# Side-chain changes in a minibinder against a Pseudomonadota RNA-binding protein

The binder covers a surface of the target, an RNA-binding protein from Pseudomonadota, where strands, helices and loops meet. Aromatic and aliphatic side chains lie there among polar and charged groups. All structures and outcomes described here are computational predictions, and binding has not been measured.

Target sequence: MRILTLNLIGTYFHQIKAGTKTFEFRLRTPYWRTRLEGRTYDMVRVCWGYPKKGDAEREILIPWLGFEEQTIEHEHFGDLPVDVFAIRVRAEGSGTPRTH

Starting sequence of the 94-residue binder: SEKEIKRVKKYIKVLEEALKKKEFPADFFDSYPSNDAIQTYFQKGPYKELGLGKEGDEVLKMMDSLTEDSKPEDVEKVVKAALKFLKIVLKKLQ

The two are predicted to dock like this:
């Protein structure tokens, strides 16, 4: 099983856990190019910070849904646009019918 | 500019806190919020306008050499180099 690990701040971790965040962004650096370009995964391990082994409350497993390349503007990165990998962390329109 | 000075001061503070707390994950510059802004700063290289292009690009090369298998001591070396360089940048901006 091929697993990609993502370490996040608590805010983004809880957004992913709650299903309210669609993409997790990473700069298109050599570090992330090596981990993403030309590679496939089965699962993504999403971590709140850098949990010690066995801290199940600080990690979740979600299916690998791929990524896309985007250019975004965000004050965090300064005044210029930045190139990112947008890793999908929520299935768009799961397709599961509601059975009320 | 005042905006640039403020940004560089923020990055210096982040790097100083990491050294104080001894927190050096392998993805220090590539994932953790605020820290990836530091990576972006070196990628854009505004310090080149200050005549510091060679020195800044050497730090960027060190950052780009880090992998998921990098040890805390390898990350710490880059943090120290980035901190030293950004202090020089700050002096030139002021």
């Amino acid at each position: 099983m091929r697993i990609l690990t993502l370490n996040l701040i608590g805010t983004y971790f809880h957004q992913i856990k709650a299903g309210t965040k669609t993409f997790e962004f990473r700069l298109r650096t050599p570090y992330w190019r090596t981990r993403l370009e030309g590679r496939t995964y089965d699962m993504v391990r999403v971590c709140w910070g850098y949990p010690k082994k066995g801290d199940a409350e600080r990690e979740i497993l979600i299916p690998w849904l791929g990524f896309e390349e985007q250019t975004i503007e965000h004050e965090h990165f300064g005044d210029l646009p930045v190139d990112v990998f947008a890793i999908r962390v929520r299935a768009e329109g799961s397709g599961t019918p509601r059975t009320h | 500019s005042e905006k640039e000075i403020k940004r560089v001061k923020k990055y210096i503070k982040v790097l100083e806190e990491a050294l104080k707390k001894k927190e050096f994950p392998a993805d220090f510059f590539d994932s953790y919020p605020s820290n990836d802004a530091i990576q972006t700063y070196f990628q854009k290289g505004p310090y080149k306008e200050l005549g510091l292009g060679k020195e800044g690009d050497e730090v960027l090369k060190m950052m780009d050499s880090l992998t998921e298998d990098s040890k805390p001591e390898d990350v710490e070396k880059v943090v120290k180099a980035a901190l030293k360089f950004l202090k020089i940048v700050l002096k030139k901006l002021q």

Each trial makes one change in the binder and is compared with the baseline, the best design up to that point.

## Trial 1: Q39Y

Binder Q39, in helix 2, only grazes target T29. With tyrosine in its place, the modelled interaction is about the same, and the baseline keeps Q39. The ring lies against target L27 and T29, but the added contact brings no evident benefit in this background.

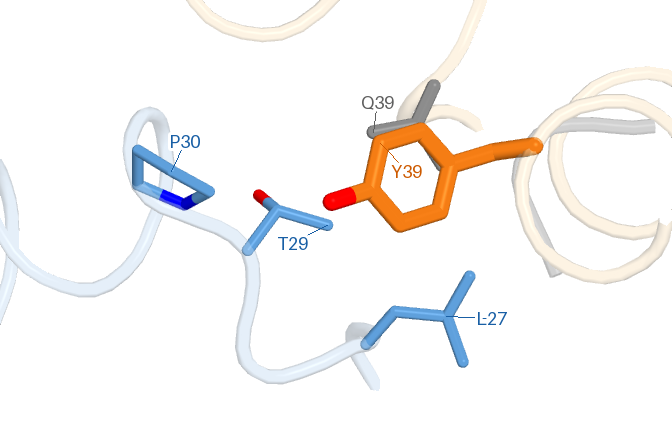
Q39Y beside target L27, T29 and P30, with the old side chain in gray, the new one in orange and target residues in blue. Each close-up shows one of several predicted models, with close polar atoms joined by dashes; the text follows the consensus of the predictions, so the two can differ.

## Trial 2: D36Q

In helix 2, binder D36 rests against target L27 and F77 and hydrogen-bonds to H76. Glutamine makes the modelled interaction stronger, and D36Q enters the baseline.

Q36 still contacts target L27 and F77 but hydrogen-bonds to the backbone of F25. Nearby, binder S31 gains contacts with target N7 and Y50, while binder D30 loses target T29 and Y31 and moves its backbone hydrogen bond from W32 to R26. A longer, neutral amide probably suits this partly nonpolar site better than a carboxylate.

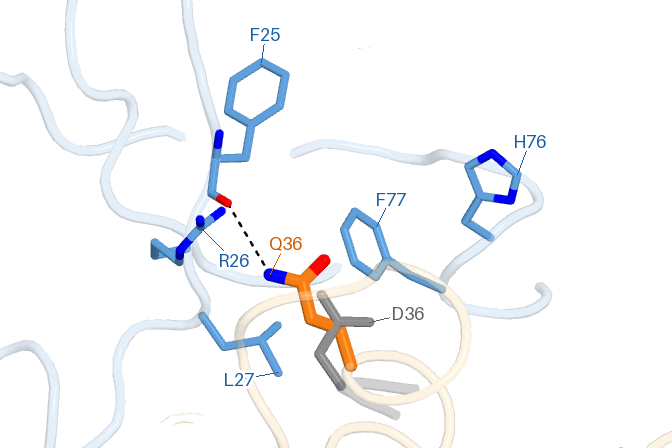
D36Q among target F25, R26, L27, H76 and F77.

## Trial 3: D30N

Binder loop residue D30 touches and hydrogen-bonds to target W32, and its backbone bonds to target R26. The modelled interaction becomes much stronger with asparagine, making the baseline D36Q+D30N.

N30 hydrogen-bonds to target T29, lies against Y31 and W32, and bonds through its backbone to both R26 and W32. Binder Q36 shifts its hydrogen bond to the backbone of target L27. Asparagine is close to aspartate in size, so the gain plausibly comes from removing a charge beside aromatic rings and adding a hydrogen-bond donor.

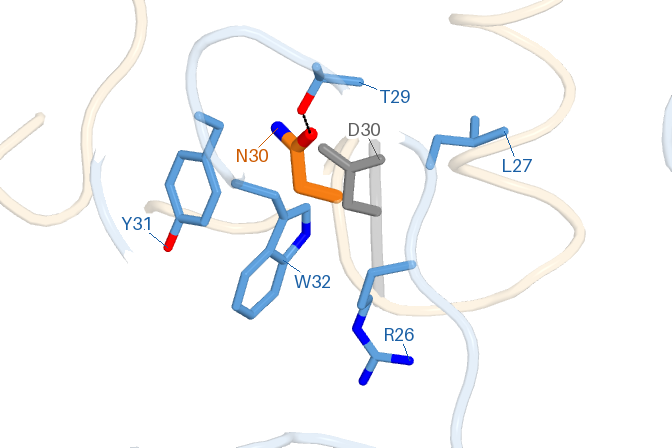
D30N with target R26, L27, T29, Y31 and W32.

## Trial 4: A37M

Binder A37, in helix 2, sits against target F77. Methionine weakens the modelled interaction, so alanine stays. M37 reaches no new partner, and binder Y32 loses contact with target N7, suggesting that the extra bulk disturbs the fit.

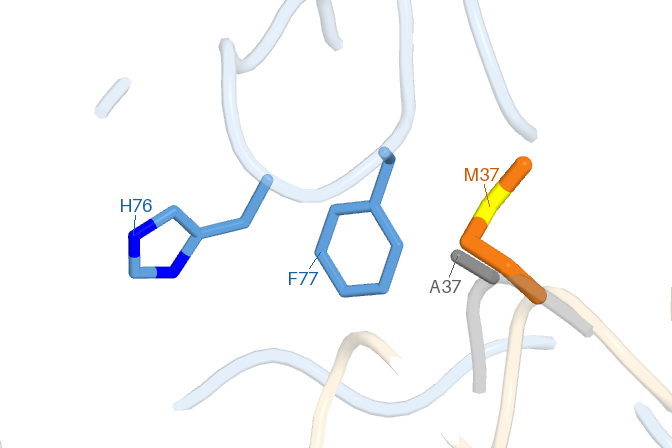
A37M next to target H76 and F77.

## Trial 5: E68I

Binder loop residue E68 contacts target Y31 and forms a salt bridge with R35. Isoleucine leaves the modelled interaction essentially unchanged and is not adopted. I68 hardly reaches either residue, which implies that the salt bridge contributes little.

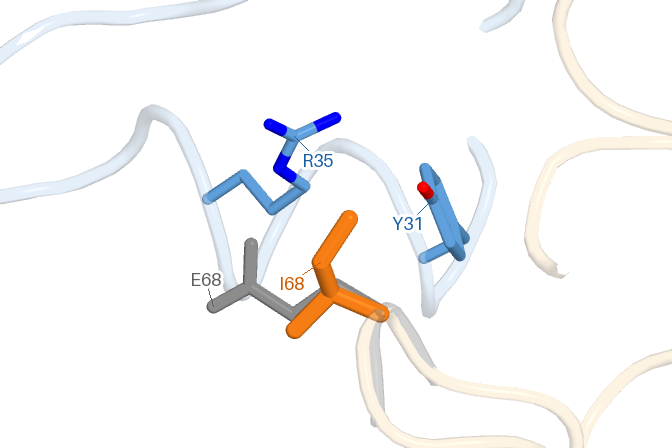
E68I with target Y31 and R35.

## Trial 6: L66V

Binder L66, in a loop, makes only glancing contact with target Y31. The modelled interaction holds steady with valine, and L66 is retained. V66 is just as marginal a contact, probably because this position lies at the edge of the interface.

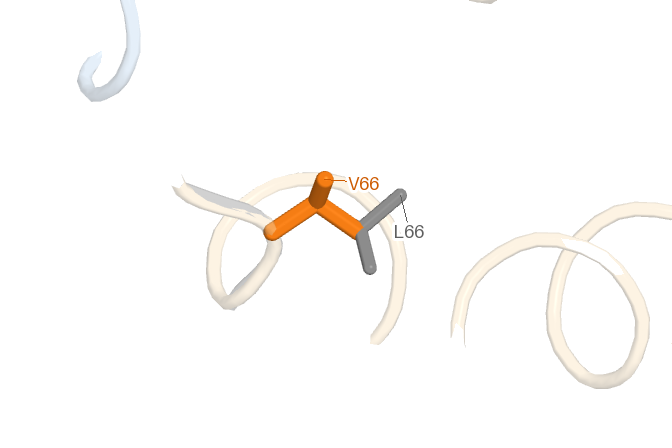
L66V, with no target residue near enough to be drawn.

## Trial 7: P25Y

Binder loop residue P25 leans on target Y50. Tyrosine makes no appreciable difference to the modelled interaction, and proline remains. Y25 meets the same target residue, so the larger ring apparently adds little.

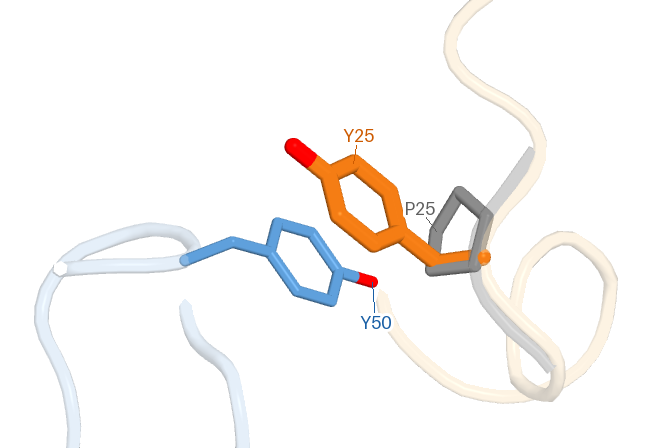
P25Y beside target Y50.

## Trial 8: Y32D

Binder loop residue Y32 spreads across target N7, L8, I9 and Y50. The modelled interaction gets weaker with aspartate, and the change is dropped. D32 only brushes target I9; a short, charged side chain presumably cannot replace the ring's coverage of this largely nonpolar patch.

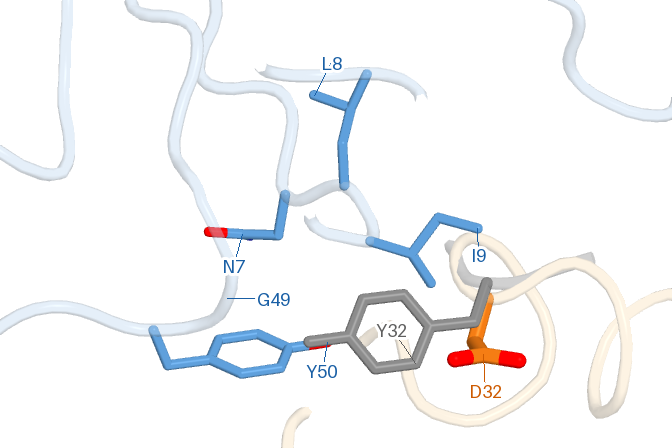
Y32D with target N7, L8, I9, G49 and Y50.

## Trial 9: S31W

Binder S31, in the same loop, hydrogen-bonds to target Y50. Tryptophan makes the modelled interaction much weaker, so the baseline keeps serine.

W31 also bonds to target Y50 and covers N7, L8 and I9, and binder D27 gains a hydrogen bond to target N7. However, binder Y32 loses target N7 and L8, and the backbone of binder N30 releases target R26. The indole seems to win its contacts by displacing neighbours whose own matter more.

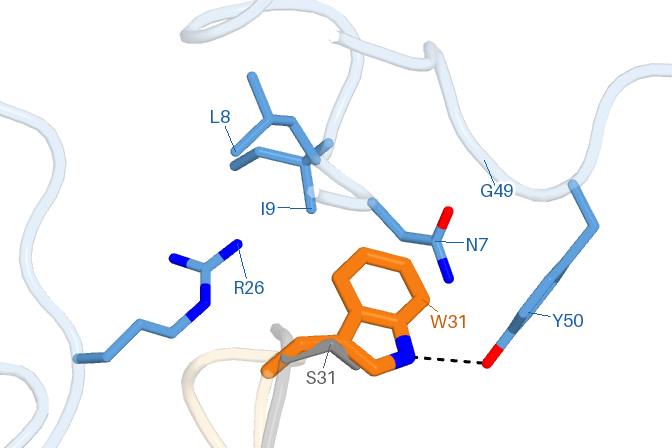
S31W among target N7, L8, I9, R26 and Y50.

## Trial 10: P33H

Binder P33, in helix 2, nestles against target I9, Y12 and H76. With histidine the modelled interaction is weaker, and proline is kept. H33 contacts target Y12 and F77 and hydrogen-bonds to E24 and the F25 backbone. These bonds may not repay the loss of proline's rigidity and its contact with target I9 and H76.

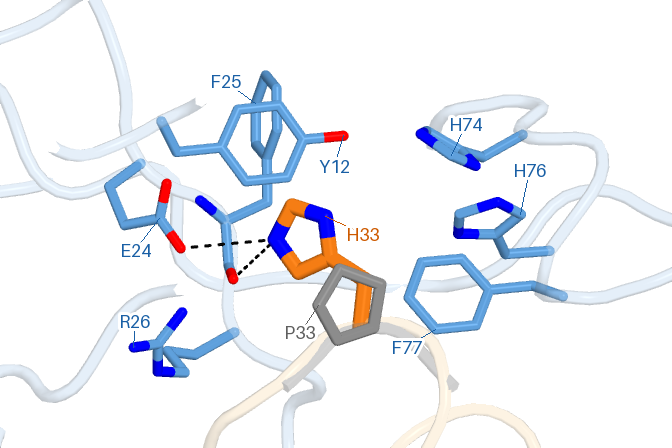
P33H with target Y12, E24, F25, H76 and F77.

## Trial 11: Q43Y

Binder Q43, in helix 2, scarcely reaches target T29. The modelled interaction is little altered by tyrosine, and the baseline stands. Y43 settles against target T29 as binder Q39 loses that contact, so one contact may simply replace another.

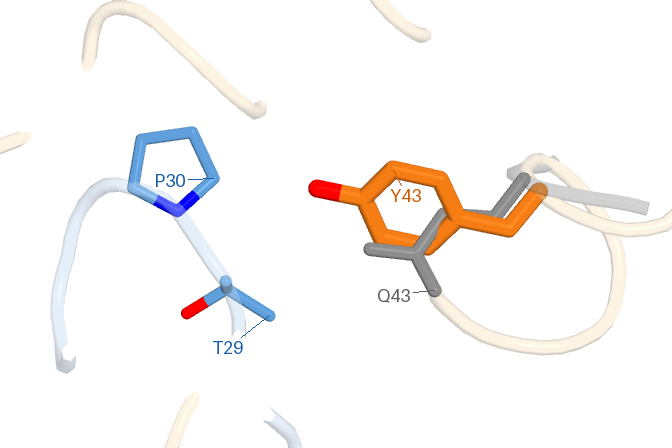
Q43Y near target T29 and P30.

## Trial 12: Q39Y

In the D36Q+D30N baseline, binder Q39 of helix 2 rests on target T29. Tyrosine now strengthens the modelled interaction, and the baseline becomes D36Q+D30N+Q39Y.

Y39 covers target L27 and T29, as it does in trial 1, so its own contacts do not explain the different outcome. The intervening changes may position this region so that the ring's packing becomes useful.

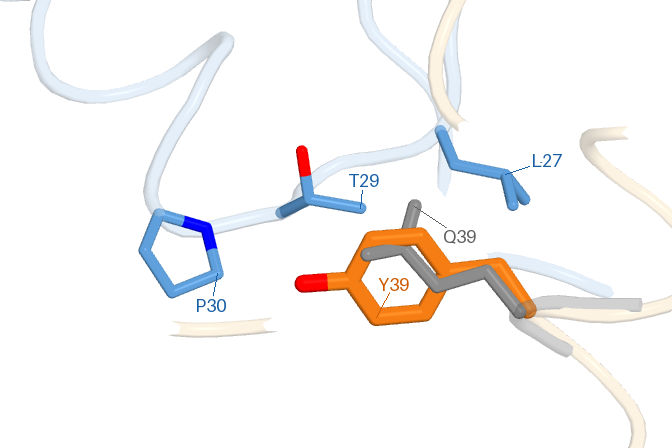
Q39Y with target L27, T29 and P30.

## Trial 13: D27P

Binder loop residue D27 touches target Y31 and Y50 and hydrogen-bonds to the latter. The modelled interaction gets much weaker with proline, which is not carried forward. P27 touches both rings but cannot make the side-chain hydrogen bond. That loss, the removal of the charge or proline's constraint on the backbone could be responsible.

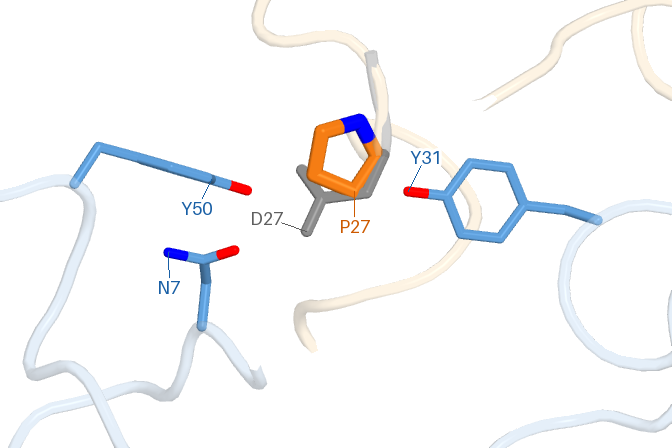
D27P beside target N7, Y31 and Y50.

## Trial 14: Q36L

Binder Q36, in helix 2, contacts target R26, L27 and F77 and hydrogen-bonds to the L27 backbone. Leucine greatly weakens the modelled interaction, and glutamine stays.

L36 still meets target L27 and F77 but loses R26 and the hydrogen bond. Binder N30 also loses its backbone bond to target R26, although binder Q43 gains contact with target L27. Together with trial 2, this suggests that the site favors a neutral side chain able to donate a hydrogen bond to the target backbone.

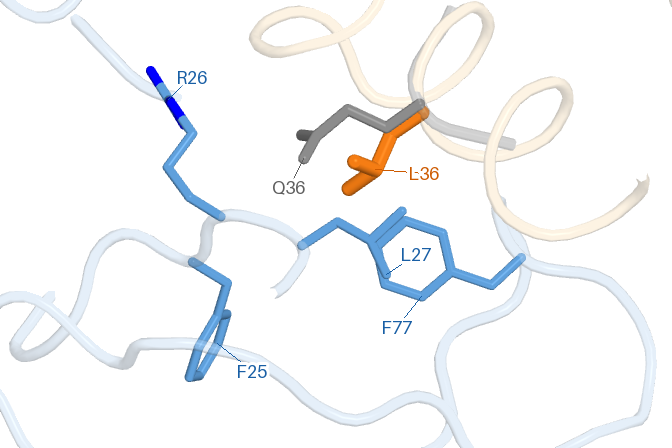
Q36L among target F25, R26, L27 and F77.

## Trial 15: D64E

Binder D64, in helix 4, abuts target P30. Glutamate gives a modelled interaction of similar strength and is not adopted. E64 preserves both the charge and the contact, which probably accounts for the tolerance.

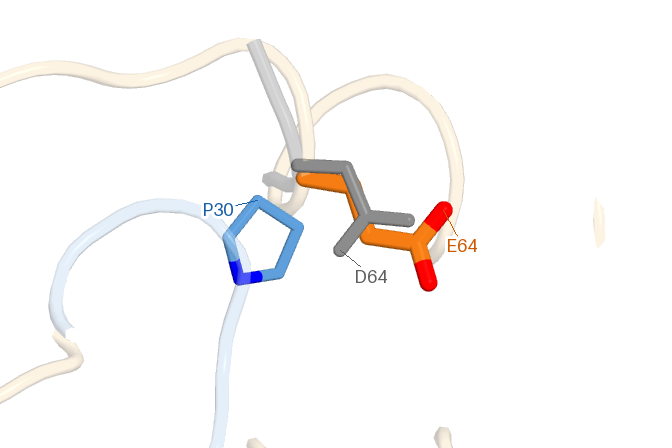
D64E next to target P30.

## Trial 16: P25S

Binder P25 lies in its loop against target Y50. With serine, the modelled interaction stays roughly level, and the baseline keeps proline. S25 maintains the contact and adds a hydrogen bond to target Y50, which may be worth little more than the bonds to water it replaces.

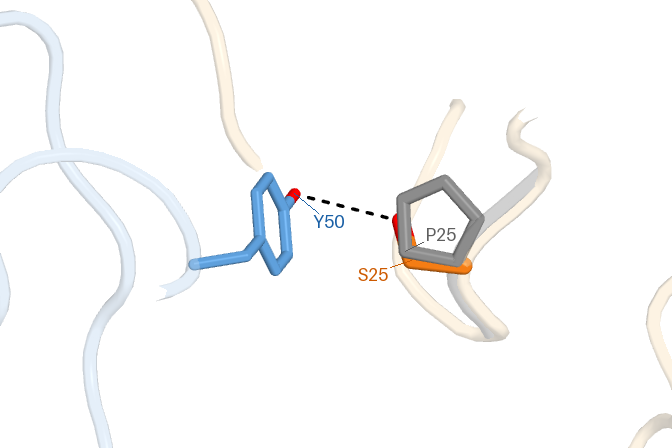
P25S beside target Y50.

## Trial 17: Y39H

Binder Y39, in helix 2, lies over target L27 and T29. Histidine leaves the modelled interaction about as strong, and tyrosine is retained.

H39 touches the same residues, suggesting that a smaller ring can serve. Binder Q43 gains contact with target L27 and a hydrogen bond to the R28 backbone. These may offset the lost links from binder N30 to target R26 and from binder Q36 to the surface of target L27.

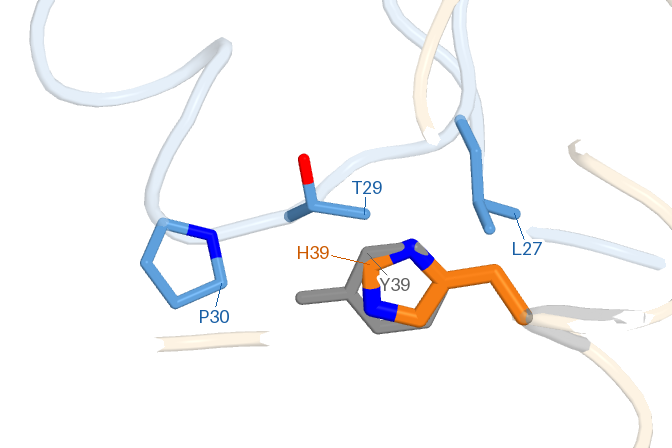
Y39H with target L27, T29 and P30.

## D30N+Q39Y+D36Q and what the target favors

The best design overall carries these three changes, and its modelled interaction is much stronger than that of the starting design. Its interface is predicted with confidence.

Final sequence: SEKEIKRVKKYIKVLEEALKKKEFPADFFNSYPSNQAIYTYFQKGPYKELGLGKEGDEVLKMMDSLTEDSKPEDVEKVVKAALKFLKIVLKKLQ

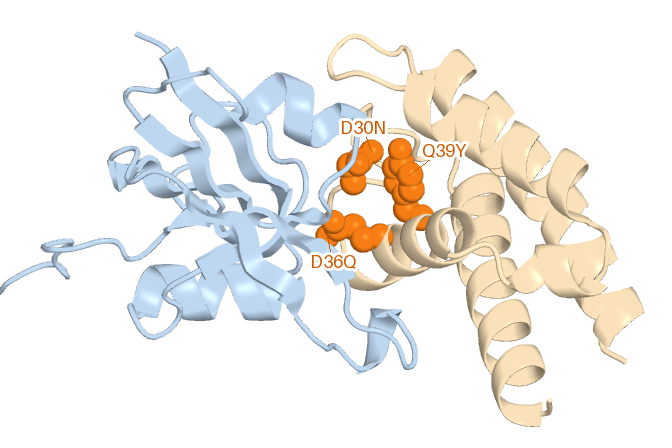
The whole final complex, with the target in pale blue, the binder in pale orange and the side chains changed by D30N+D36Q+Q39Y as orange spheres.

The predictions place the core of the interface in the binder loop from position 27 to 32 and the adjoining part of helix 2. They favor neutral amides over aspartate at two sites: asparagine at 30, against target T29, Y31 and W32, and glutamine at 36, reaching the target backbone at L27. With those in place, they favor a ring at binder position 39, where tyrosine and histidine perform similarly.

Around these residues, the predictions prefer binder D27 and a small S31 for hydrogen bonds to target Y50, an aromatic binder Y32 over target L8 and I9, and compact binder P33 and A37. Binder positions 25, 43, 64, 66 and 68 tolerate the changes tried. The contacts of binder K3, R7, T40 and K44 with target residues 77 to 81 remain untested.

The predictions argue against bulk at binder positions 31 and 37, histidine at 33, proline at 27, aspartate at 32 and a purely nonpolar leucine at 36. Added contacts alone are a poor guide to predicted strength, especially when they cost neighbouring residues their packing or hydrogen bonds.